A lone tyrosine lay among the prolines, glutamines and small side chains of a mostly β-strand site on the target, the IFT140 second beta-propeller domain-containing protein of Gongylonema pulchrum. The binder was a nanobody. All structures and effects here are a structural model's predictions, plausible but unverified.

Target sequence: MQVAVVQCGLKKVSLINLRSAEQQQVIQLPITLKGLNVGEKYIAFWDEHQVALYEIVSATTASLQMQPATSFACSVSCAAVYQQGVCCIEADKLNFRTFQGTVKQTISMPEMEGDPMMLDINGSWMCVTNSNGFIRIYDLSAR

Starting nanobody, numbered sequentially rather than by an antibody scheme: DVQLQASGGGSVQAGGSLRLSCVASQNIDSFFFMGWYRQVPGSQRERVALIWDEETSYAGSVEGRFTISRDNAKNSIYLQMNNLKPEDSAVYYCRANYGGDYWGQGTQVTVSS

Substitutions were always in the binder, and each round was compared with the parent, the best design up to then.

## Round 1: S57 and N97

S57->V with N97->K was predicted to diminish binding sharply. In the parent, S57 in CDR2 hydrogen-bonded to target Q67, and N97 in CDR3 to target T70 and S71. Valine has no hydroxyl and lysine cannot accept hydrogen bonds, so either might have hurt, but the variant could not be placed reliably.

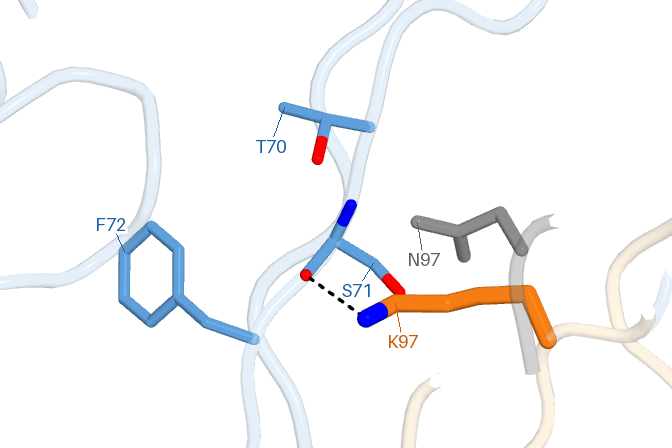
N97->K beside target T70, S71 and F72, with the old side chain gray, the new one orange and target residues blue. Each close-up shows one of several predicted models, with close polar atoms joined by dashes; the text follows the consensus of the predictions, so the two can differ.

## Round 2: W52 and S57

Predicted binding fell with W52->F and S57->L, both in CDR2. F52 still lay against target Q67 and P68, while L57 replaced the hydrogen bond to Q67 with packing. Contacts also shifted around binder F32, F33 and D53. The glutamine's amide may prefer a polar partner, though the smaller ring could share the blame.

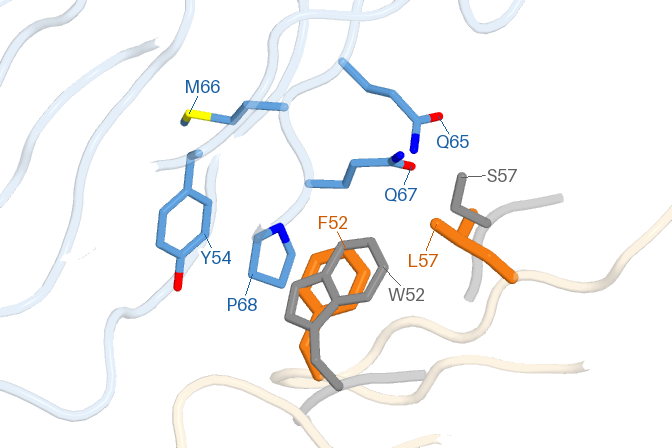
W52->F and S57->L near target Y54, M66, Q67 and P68.

## Round 3: S57 and R95

Pairing S57->T with R95->S brought a steep drop in predicted binding. No dependable complex emerged. Threonine kept a hydroxyl for target Q67 but added a branch, and serine was probably too short to reproduce the hydrogen bond from R95, in CDR3, to the backbone of target A69.

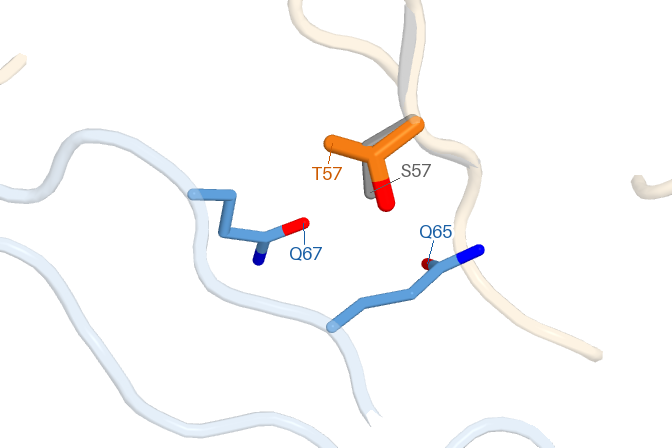
S57->T laid onto the parent's pose, near target Q65 and Q67.

## Round 4: L50 and S57

L50->V and S57->Y were expected to diminish binding greatly. Both original CDR2 residues had met target Q67, the leucine by packing and the serine by a hydrogen bond. Valine may have fallen short or tyrosine crowded the spot; the modelled arrangement was too uncertain to tell.

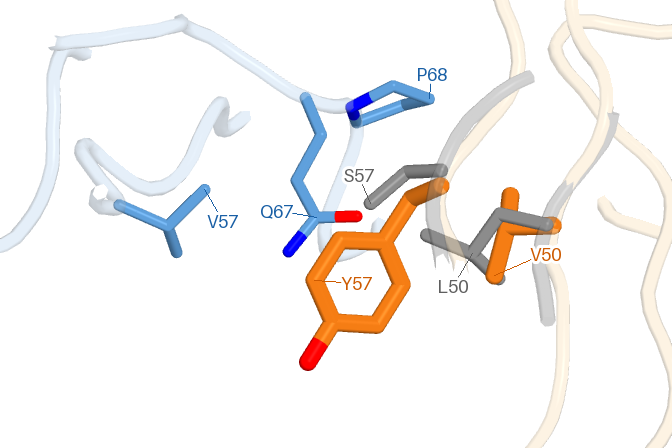
S57->Y and L50->V around target V57, Q67 and P68.

## Round 5: I28 and G99

I28->V with G99->T was predicted to boost binding. Position 28, in CDR1, had no persistent target contact before or after. In CDR3, G99 had only grazed target S71 and A73, whereas T99 packed against Q50, F72 and A73 and hydrogen-bonded to S71 through its backbone. That closer fit was the likelier cause, though it was not tested alone. This variant became the parent.

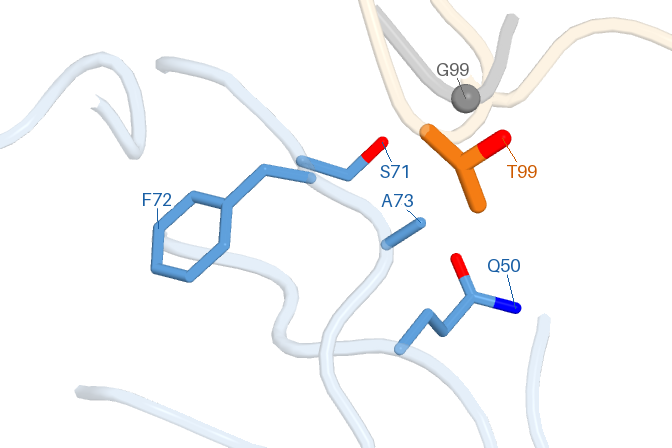
G99->T among target Q50, S71, F72 and A73.

## Round 6: F32 and G100

F32->L and G100->M left predicted binding essentially unchanged, so the parent stayed. F32, in CDR1, had covered target P30, A52, Y54, P68, T70 and S71; leucine reached only the prolines. In CDR3, M100 merely brushed target S71, losing glycine's backbone-to-backbone hydrogen bond. The contacts did not explain why these losses were tolerated.

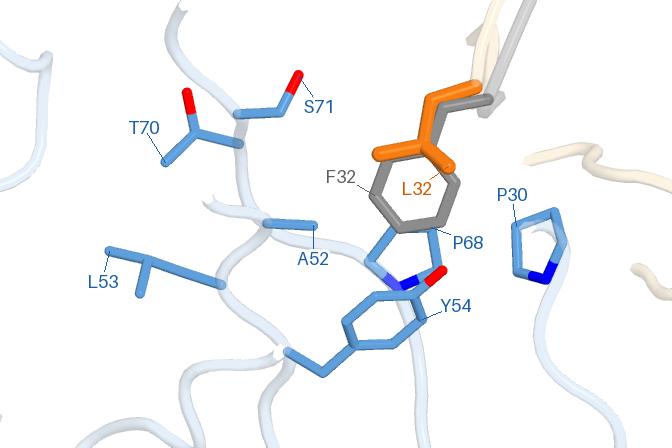
F32->L facing target P30, A52, Y54, P68, T70 and S71.

## Round 7: F32 and S57

Computed binding was much diminished by F32->V with S57->T. The model found no convincing placement. Short, branched valine may have been unable to span the patch between target P30 and P68 as leucine had. However, S57->T, facing target Q67, had also appeared in round 3's losing pair.

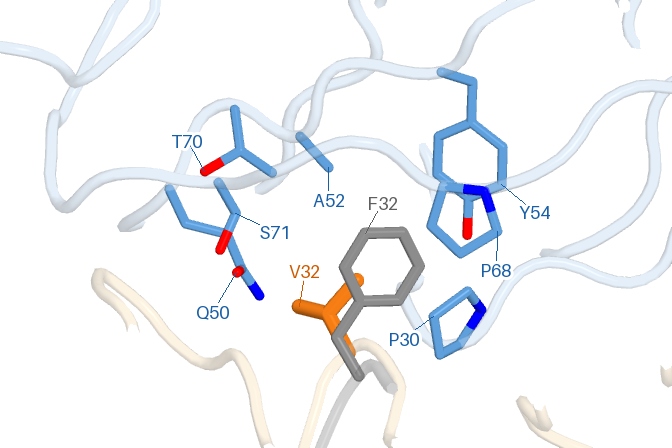
F32->V near target P30, A52, Y54 and P68.

## Round 8: T99 and G100

T99->G with G100->R was predicted to boost binding substantially, and this variant became the parent, retaining V28. The restored glycine exchanged threonine's packing for backbone hydrogen bonds to target Q50, S71 and A73. R100 gave up the backbone bond to S71 and scarcely touched it. Elsewhere, binder F32 traded target P68 and T70 for I31 and Q50, binder W52 gained a hydrogen bond to the backbone of target M66, and framework R47 lost its salt bridge to target E55.

Lacking a side chain probably let G99 approach the strand closely. Yet the starting design had that glycine without those bonds, so R100, perhaps with V28, may have helped indirectly by reshaping CDR3.

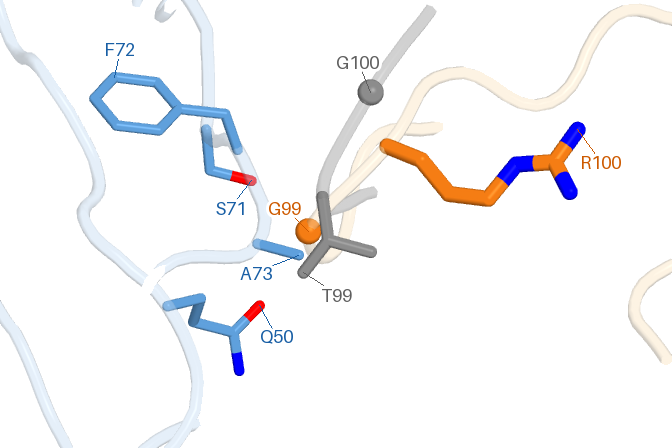
T99->G and G100->R beside target Q50, S71, F72 and A73.

## Round 9: F32 and E55

A large loss of predicted binding followed F32->Y and E55->T. Y32 gained a hydrogen bond to target Q50 but left A52 and Y54, suggesting that its hydroxyl drew the ring off that largely nonpolar surface. In CDR2, the shorter T55 lost the glutamate's contact with target Q25. Binder W52 and D53 also let go of target M66 and I27, respectively.

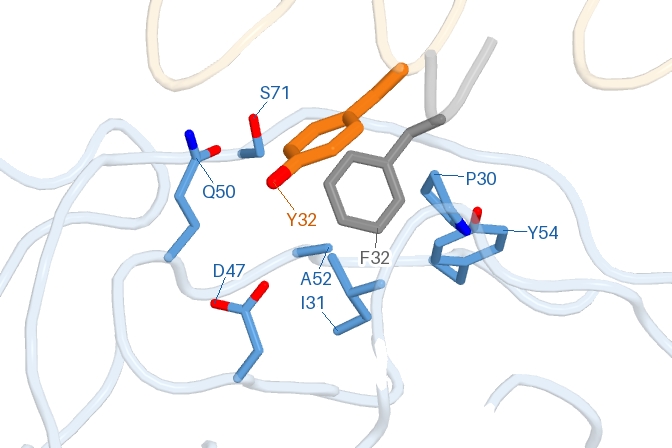
F32->Y among target P30, I31, Q50, A52 and Y54.

## Round 10: F31 and D53

F31->I and D53->E were predicted to diminish binding markedly. F31, in CDR1, had only skimmed target P30, and isoleucine made no lasting contact. D53, in CDR2, had rested on target I27 and Q28 and hydrogen-bonded to the Q28 backbone; glutamate met P30 instead. Its extra methylene may have spoiled a short-range fit. Binder F32 slid back toward target P68 and T70, and W52 lost its bond to target M66.

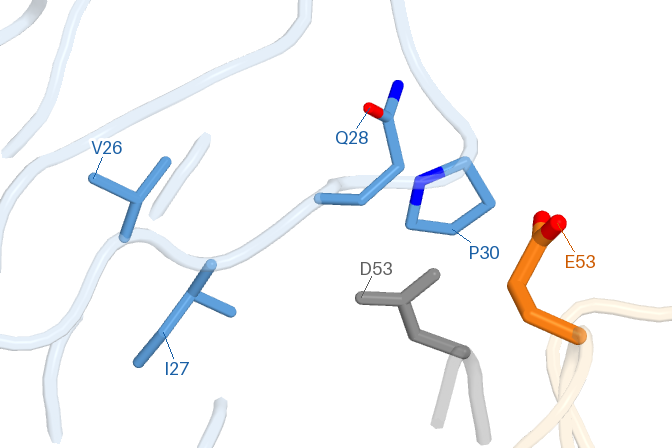
D53->E alongside target V26, I27, Q28 and P30.

## Round 11: F33 and L50

With F33->Q and L50->S, expected binding fell a long way. F33, in CDR1, had lain across target P68, A69 and T70, with L50 against the adjacent Q67. Making both polar presumably removed a hydrophobic footing, although no trustworthy pose was available to confirm it.

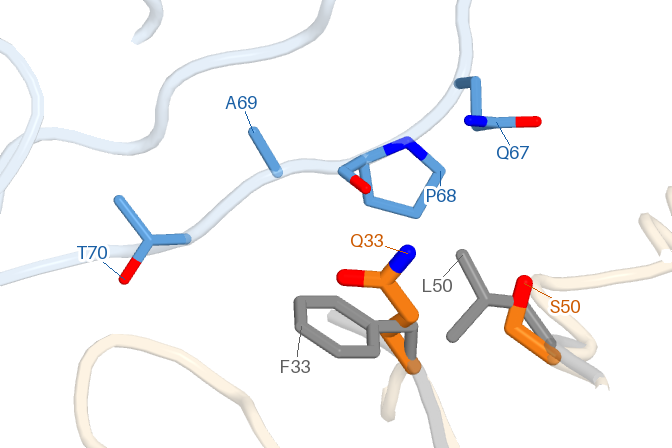
F33->Q and L50->S laid onto the parent's pose, by target Q67, P68, A69 and T70.

## Round 12: R95 and Y98

The CDR3 pair R95->Y and Y98->V greatly diminished predicted binding. The complex was left ill-defined. R95 had been only marginally in contact in this parent, whereas Y98 had packed against target P30, I31 and Q50 and hydrogen-bonded to Q50. Valine offered neither ring nor hydroxyl, making it the likelier culprit, though a structural role for R95 remained possible.

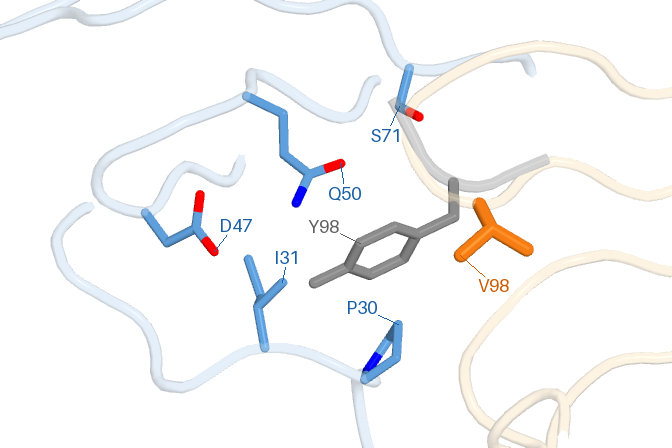
Y98->V laid onto the parent's pose, near target P30, I31 and Q50.

## Round 13: F33 and N97

F33->W with N97->L was also computed to diminish binding heavily. The variant could not be positioned with any certainty. N97 had hydrogen-bonded to both the side chain and backbone of target S71, which leucine's similarly sized but nonpolar side chain cannot do. Tryptophan may also have been too bulky for F33's place over target P68 to T70.

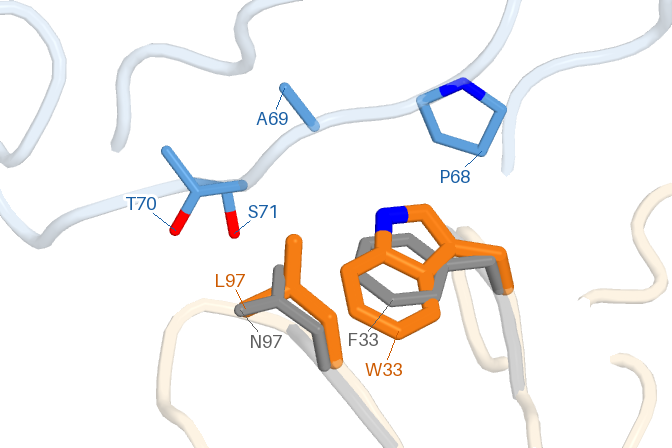
F33->W and N97->L laid onto the parent's pose, along target P68, A69, T70 and S71.

## Round 14: F32 and N97

Predicted binding dropped steeply for F32->M with N97->H. Again, no credible binding geometry resulted. Flexible methionine replaced the flat ring on target A52 and Y54, and histidine, though polar, may have misplaced the donor and acceptor that asparagine presented to target S71.

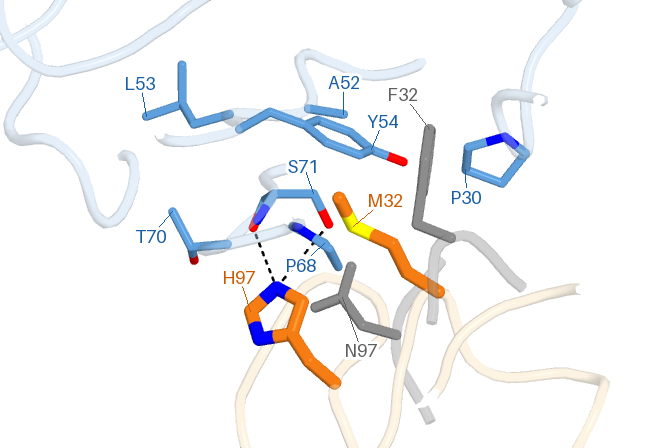
F32->M and N97->H near target P30, A52, Y54, T70 and S71.

## Round 15: D53 and Y98

D53->Y and Y98->I were predicted to diminish binding severely. Y53 moved along the target from I27 toward P30, bonding to the backbone of L29 instead of Q28. I98 lost the tyrosine's contacts with target P30, I31 and Q50 and only grazed S71. Binder F32 left target A52 and Y54, and W52 lost its bond to target M66. The return of binder R47's salt bridge evidently did not compensate.

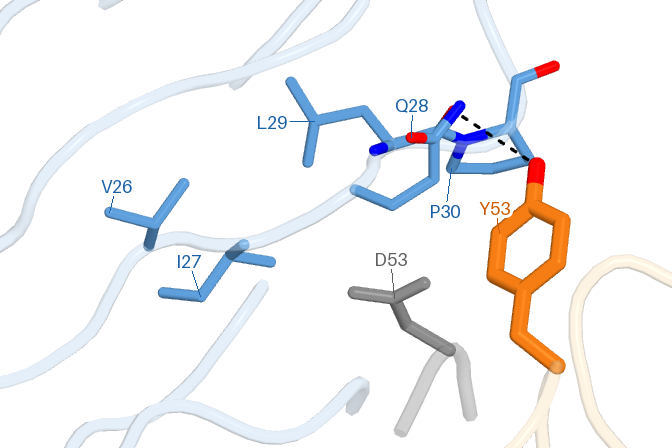
D53->Y beside target I27, Q28, L29 and P30.

## What the predictions favor

The best design came from round 8. It differed from the start only by I28->V and G100->R, had a confidently modelled interface, and was predicted to bind far better.

Final nanobody: DVQLQASGGGSVQAGGSLRLSCVASQNVDSFFFMGWYRQVPGSQRERVALIWDEETSYAGSVEGRFTISRDNAKNSIYLQMNNLKPEDSAVYYCRANYGRDYWGQGTQVTVSS

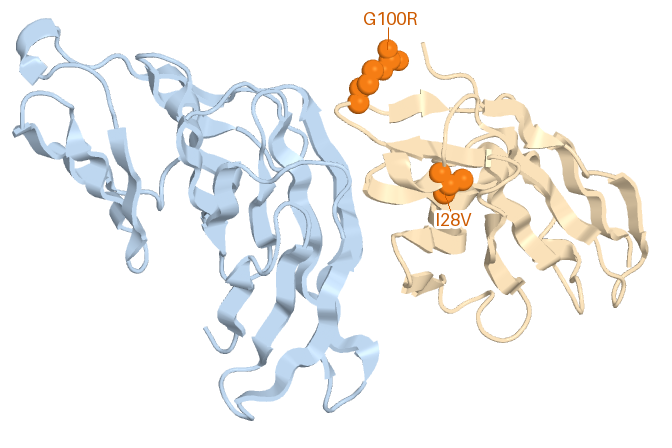
The final complex, with the target pale blue, the binder pale orange and side chains that differ from the start as orange spheres.

Because substitutions came in pairs, individual preferences remain inferences. The predictions favor binder aromatics on the target's nonpolar patches: F32 over P30, I31, A52 and Y54, F33 over P68 to T70, W52 over M66 to P68, and Y98 against P30, I31 and Q50. Binder L50 and E55 add packing on target Q67 and Q25, respectively.

Around these, the target appears to want short polar side chains, with binder D53 at the backbone of target Q28, S57 at Q67 and N97 at S71. Binder G99 leaves room for backbone hydrogen bonds and did best alongside V28 and R100, neither of which made substantial contact.

The predictions argue against enlarging binder positions 53, 57 or 97, stripping the ring from 98, or making 33 and 50 polar. At 32, leucine was tolerated in an earlier parent, but valine, methionine and tyrosine appeared only in designs with much weaker predicted binding.